The target is an OmpR/PhoB-type domain-containing protein from Gemmiger.

Target sequence: MFDDTAATMPQTETPRDYTVGDLQLSVARHECRLHGRPVALTPTEFAILRILLEQDGAVISAEELCRRIWNDERCCGAANTISVHMRHLRRKLQDTVASPRYIRTIWGVGYKIESQ

Starting binder sequence: PKMSSEEISDKLKEILKKNKEEFPKDDGNEDEDIDFAFDLLMIGAFSEEIAKKEGFSERAIKVMKEALKVLKNA

Folding the sequences together gives this model.
Amino acid sequence: MFDDTAATMPQTETPRDYTVGDLQLSVARHECRLHGRPVALTPTEFAILRILLEQDGAVISAEELCRRIWNDERCCGAANTISVHMRHLRRKLQDTVASPRYIRTIWGVGYKIESQ
Amino acid sequence: PKMSSEEISDKLKEILKKNKEEFPKDDGNEDEDIDFAFDLLMIGAFSEEIAKKEGFSERAIKVMKEALKVLKNA
Repeated sequence: MFDDTAATMPQTETPRDYTVGDLQLSVARHECRLHGRPVALTPTEFAILRILLEQDGAVISAEELCRRIWNDERCCGAANTISVHMRHLRRKLQDTVASPRYIRTIWGVGYKIESQ
Repeated sequence: PKMSSEEISDKLKEILKKNKEEFPKDDGNEDEDIDFAFDLLMIGAFSEEIAKKEGFSERAIKVMKEALKVLKNA
């Protein structure tokens, strides 16, 4: 009698987890939590937040964000395009431009994760 | 550079506070529009045409013109 030994072990990976104050992001699970509660991000919003967290507090321009998310062909008007998605992301994180908690806009340069 | 990002944030907060004191009607949507417009302004993408396309009120547009003047002169 054959025992089923063909079970595939997916390679084990440690999910990339980021924590900034009450904000948590799991890249492997594609999940975002704020104050322990799930936050539903669109794919674009998730990508923006992931890229910002990957910068470890360094500033990244709207043009570079756009390039990483879509590619060079969609970077015309990148500042306006990114700002629209950033508005929705900030609202979901209960964040603001004037009093940033998680995402700071740097005048004339771009965006970074706010220091905690 | 005349102002740091923190000083700019403080000036934007002052403008928002002054606007609320002069017009104390509670309008959470207008506050969100103004915050979004601050972002556009700070990255160099703000224009009156974009503000009208996004449905900003005339009062919000006036506030943003004031903010632009402050930032250009600072």

All structures and binding effects described here are computed, not measured.

Q: What happens when the binder takes D33Q, in a loop, together with F36E, in helix 2?

A: Computed binding goes down, and the complex cannot be modelled with confidence. Originally, Asp33 forms a salt bridge with target Arg87, while Phe36 rests against target Ser83, Val84 and Arg87. Removing the charge or the ring could be responsible. The starting design remains the parent.

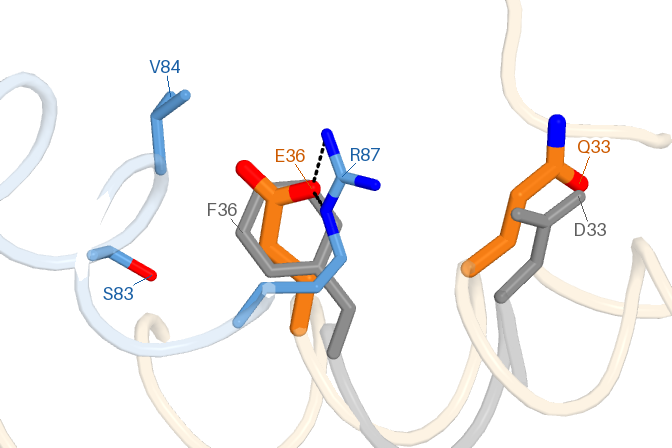
D33Q and F36E near target Ser83, Val84 and Arg87, with old side chains gray, new ones orange and target residues blue. Each close-up shows one of several predicted models, with close polar atoms joined by dashes; the discussion ignores those that don't recur across predictions.

Q: How does E54Y, in the binder's helix 3, fare?

A: Predicted affinity is much higher. Glu54 only grazes target Arg87, whereas Tyr54 hydrogen-bonds to target Asn80 and lies against Val84. Tyrosine probably suits this mixed surface by pairing a nonpolar ring with a polar hydroxyl. This design becomes the parent.

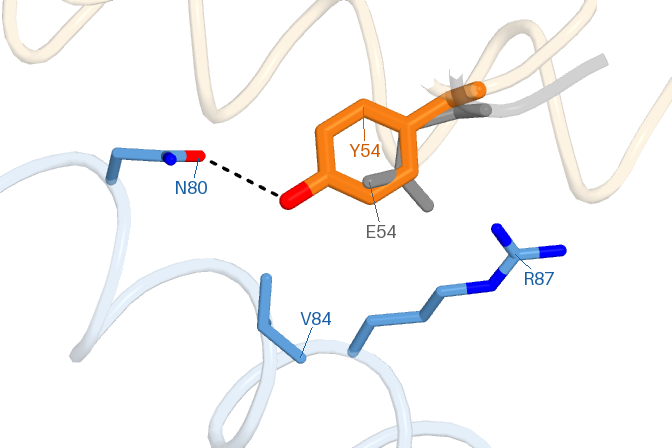
E54Y with target Asn80, Val84 and Arg87.

Q: What about K13I in helix 1, combined with I61K in helix 4?

A: The pair is predicted to boost binding. Ile13 touches target Ala98, as the lysine does, and may be a better nonpolar match. Position 61 stays off the interface with either residue. Elsewhere, the binder's Pro24 backbone and Asp26 engage target Arg87, while its Glu32 loses a salt bridge to target Arg91. Neither substitution can be credited alone, and both enter the parent.

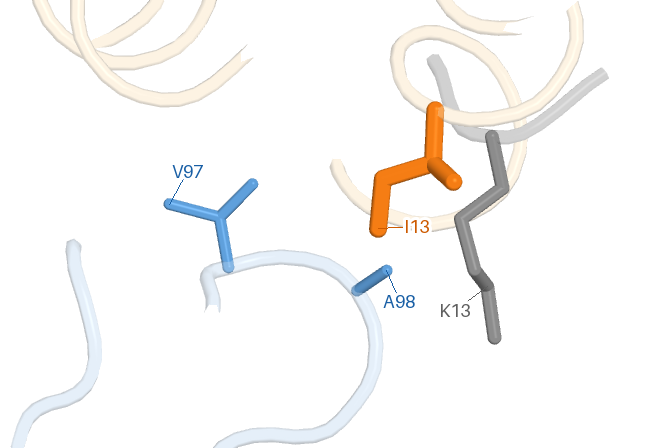
K13I beside target Val97 and Ala98, with the old binder overlaid on the new pose.

Q: Does L71I, in helix 4, make a difference?

A: It is predicted to be harmless, with no real gain. Ile71 reaches target Trp107, whereas the parent's Leu71 has no lasting contact. Binder Asp26 meanwhile stops leaning on target Arg91, which may offset this. Leu71 stays.

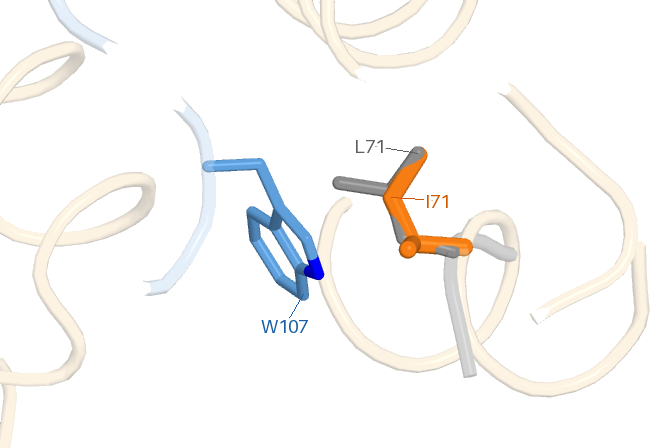
L71I beside target Trp107.

Q: What does F36I do in helix 2?

A: It is predicted to diminish binding sharply. Ile36 still meets target Val84 and Arg87, and a backbone hydrogen bond replaces the packing against Ser83. Binder Pro24 and Asp26 let go of target Arg87. A branched side chain probably covers this helical surface less well than a flat ring, so the parent keeps Phe36.

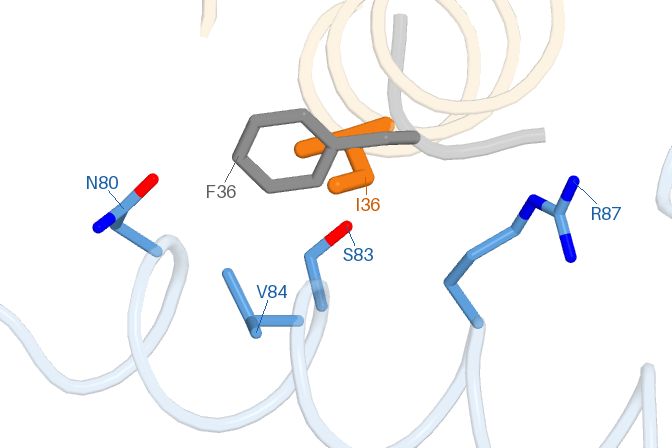
F36I with target Asn80, Ser83, Val84 and Arg87.

Q: Suppose the trial combines I8D in helix 1 with D39N in helix 2?

A: Computed binding drops steeply, and no reliable pose emerges. In the parent, Ile8 lies against target Trp107. Asp39 forms a salt bridge with target Arg90, hydrogen-bonds to Thr105 and touches Tyr111. One substitution puts charge at a nonpolar contact and the other removes it from an ion pair, so either could be costly. Both are dropped.

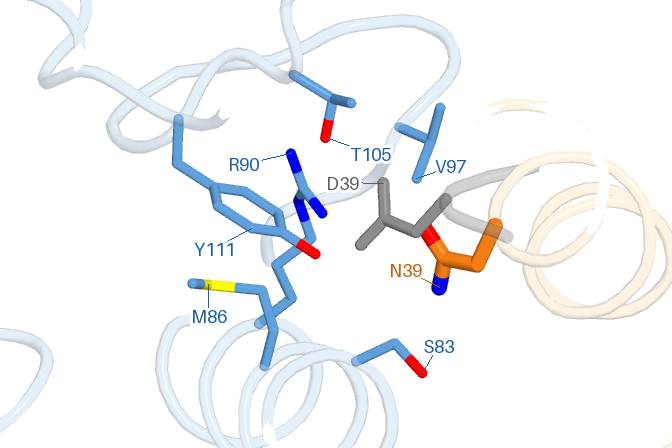
D39N among target residues including Arg90, Thr105 and Tyr111.

Q: And K17I, in helix 1?

A: Predicted affinity is lower. Lysine and isoleucine alike only brush target Ala98, so the local contacts do not explain it. Farther away, the binder's Pro24 and Asp26 lose interactions with target Arg87, His88 and Arg91. Lys17 is retained.

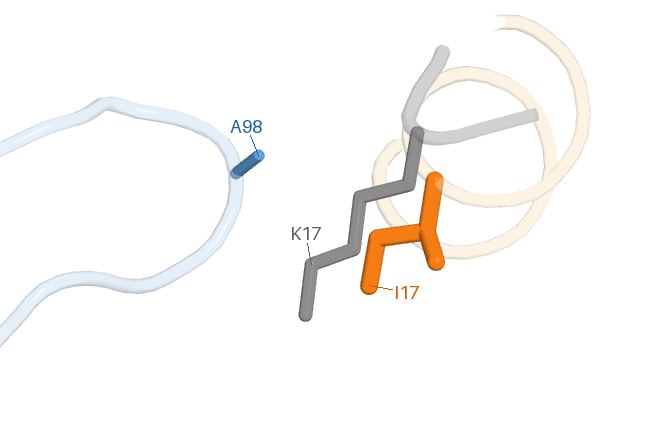
K17I near target Ala98, with the old binder overlaid on the new pose.

Q: What follows from F38M, in helix 2?

A: It is predicted to be very harmful. Phe38 sits against target Val97, and Met38 reaches both Val97 and Ala98, but the binder's Pro24–Asp26 loop again loses contacts. Wider reach is evidently not enough, and the phenyl ring's particular shape may matter. The parent is unchanged.

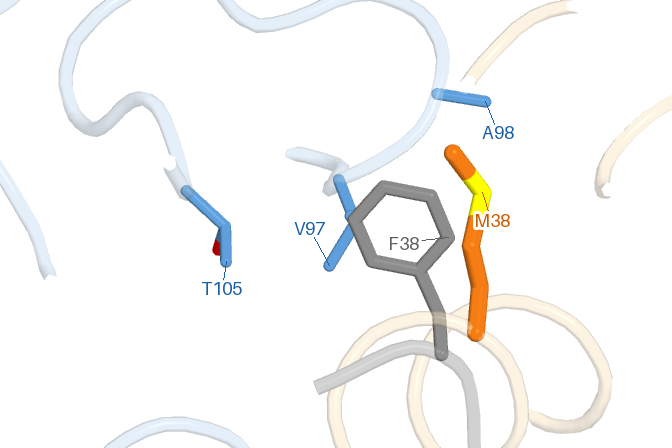
F38M with target Val97, Ala98 and Thr105.

Q: How does I43N, also in helix 2, compare with the parent?

A: It is inferior by the score. Ile43 nestles against target Ala79 and Tyr111. Asn43 keeps Tyr111 and adds a hydrogen bond to it, but loses Ala79. That bond probably cannot repay the loss of nonpolar packing, and the substitution is discarded.

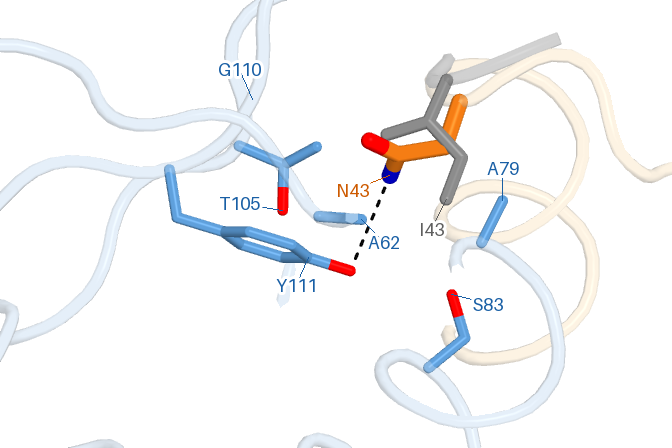
I43N among target residues including Ala79, Thr105 and Tyr111.

Q: What is the effect of N29H, in the loop before helix 2?

A: Computed binding goes down. Asn29 rests on target Arg91, while His29 finds no stable partner. Nearby binder residues Pro24 and Asp26 also lose their hold on target Arg87 and His88, suggesting that the ring unsettles the loop. Asn29 stays.

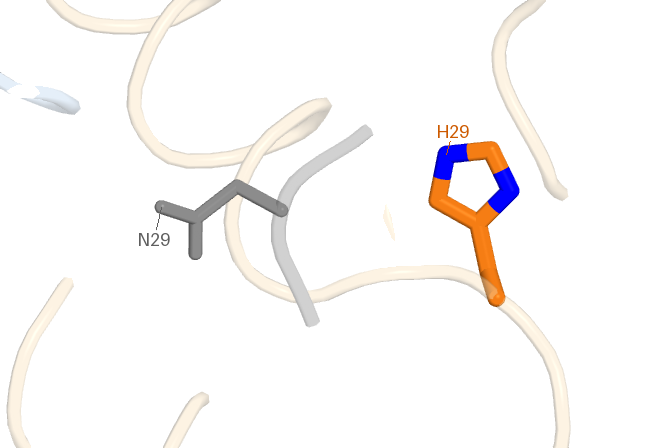
N29H, with the old binder overlaid on the new pose and no target residue close enough to draw.

Q: What if D39Y in helix 2 accompanies Y54V in helix 3?

A: Predicted affinity is far lower, with no dependable pose. Tyr39 lacks the charge that pairs Asp39 with target Arg90, and the side chain of Val54 cannot reproduce the hydrogen bond from Tyr54 to target Asn80. Their effects cannot be separated, and neither is kept.

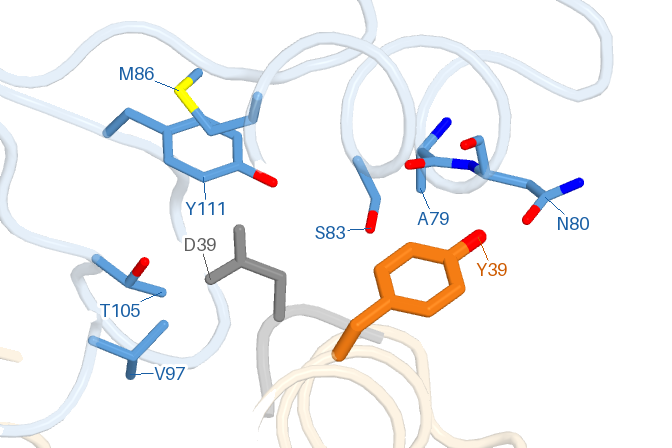
D39Y among target residues including Met86, Thr105 and Tyr111.

Q: How do F36S and D39W, both in helix 2, fare together?

A: They are predicted to diminish binding greatly, and the binder's placement becomes uncertain. Serine removes the ring covering target Ser83, Val84 and Arg87, while tryptophan puts uncharged bulk in place of the acid facing target Arg90. Either might disrupt the fit, and the parent stands.

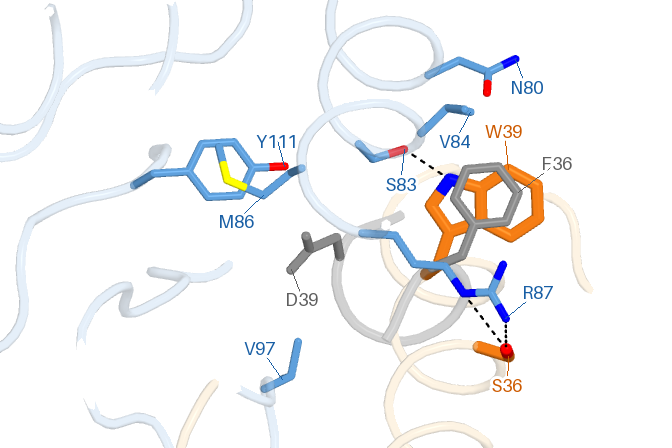
F36S and D39W with target residues including Ser83, Val84, Arg87 and Tyr111.

Q: What does I43L bring to helix 2?

A: Computed binding is about the same. Leu43 keeps the contact with target Tyr111 and trades Ala79 for Thr105 and Gly110. Considered alongside the asparagine trial, this suggests that nonpolar character matters more here than exact branching. Ile43 remains.

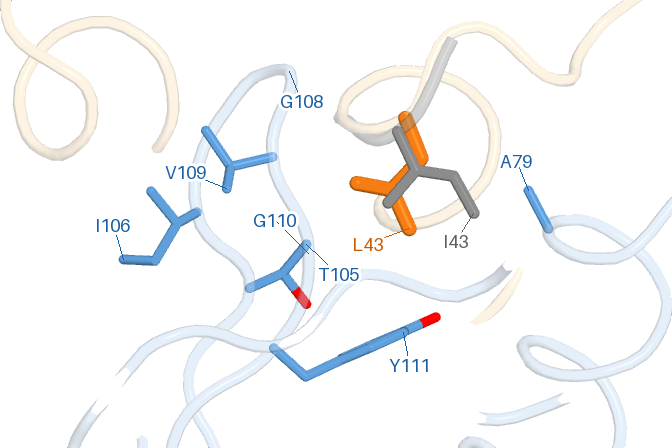
I43L among target Ala79, Thr105, Gly110 and Tyr111.

Q: What about I13Y in helix 1, with A45M in the loop after helix 2?

A: The combination is predicted to be harmful. Tyr13 adds target Val97 to the existing Ala98 contact, and Met45 settles against target Ala79, which Ala45 only skims. Binder Asp26 gains a salt bridge to target Arg87 but loses its hydrogen bond to His88, and binder Pro24 releases Arg87. The added bulk may shift the binder, though neither substitution is tested alone. Both are set aside.

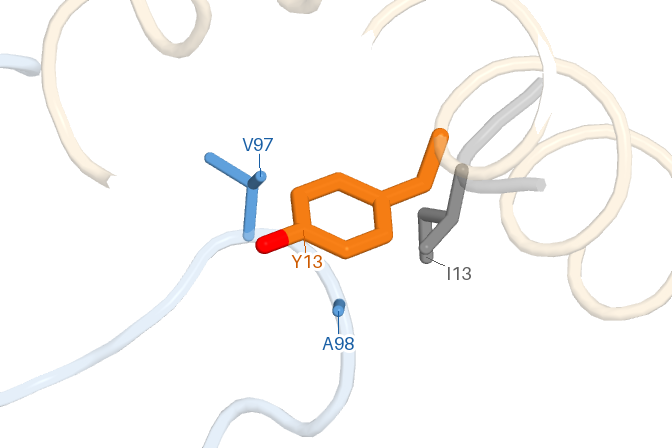
I13Y beside target Val97 and Ala98.

Q: Where does F38W, in helix 2, lead?

A: Computed binding falls sharply. Despite its size, Trp38 makes only glancing contact with target Val97, where Phe38 packs properly. Helix 1 gains salt bridges to target Arg104 and Lys112, but the Pro24–Asp26 loop loses contacts. As with methionine, a poorer shape match seems likely. Phe38 is kept.

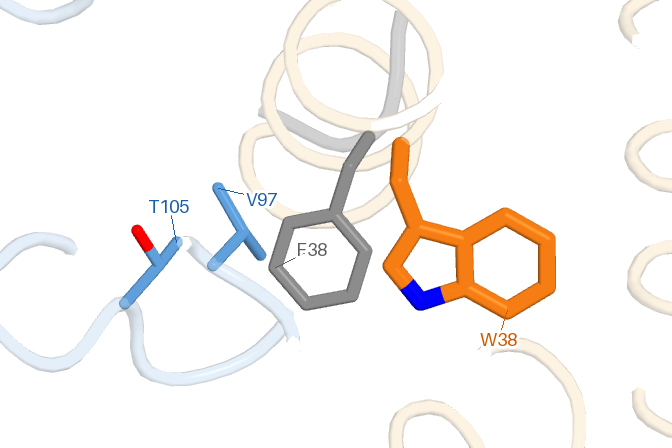
F38W with target Val97 and Thr105.

Q: And what does F36H do in the same helix?

A: Predicted affinity is lower, though the drop is smaller than with isoleucine. His36 hydrogen-bonds to target Ser83 and still lies against Ser83 and Arg87, but loses Val84. A flat ring seems to preserve part of the fit, while the larger, nonpolar phenylalanine does more. The parent is retained.

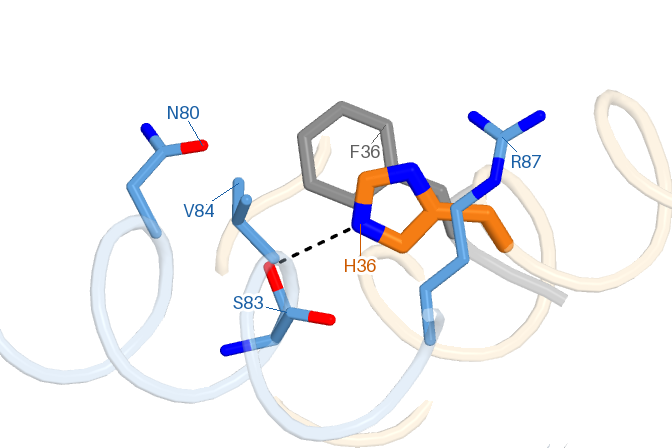
F36H with target Asn80, Ser83, Val84 and Arg87.

The best design overall carries E54Y, K13I and I61K. It has a confidently modelled interface and is predicted to bind far better than the starting design.

Final binder sequence: PKMSSEEISDKLIEILKKNKEEFPKDDGNEDEDIDFAFDLLMIGAFSEEIAKKYGFSERAKKVMKEALKVLKNA

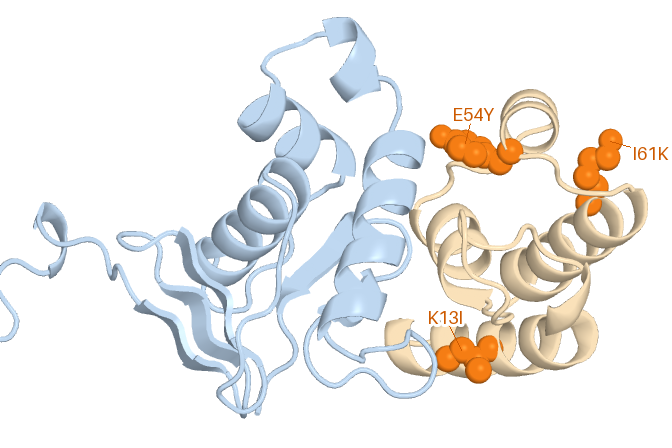
The final complex, with the target pale blue, the binder pale orange and side chains that differ from the start as orange spheres.

So what does this target want from a binder? The predictions favor phenylalanine at binder position 36, over target Ser83, Val84 and Arg87, and at 38, against target Val97. They favor isoleucine or leucine at 43, beside target Tyr111, and tyrosine at 54, meeting target Asn80 and Val84. They also support keeping Asp39 opposite target Arg90, Asp33 near target Arg87 and Arg91, Ile8 on target Trp107 and Ile13 on target Ala98, although these positions are only changed in pairs.

The models also favor preserving the binder loop containing Pro24, Asp26 and Asn29 along target Arg87, His88 and Arg91, since many designs with lower predicted affinity lose contacts there. They argue against reshaping either phenylalanine, or trading nonpolar packing at 36 or 43 for a hydrogen bond.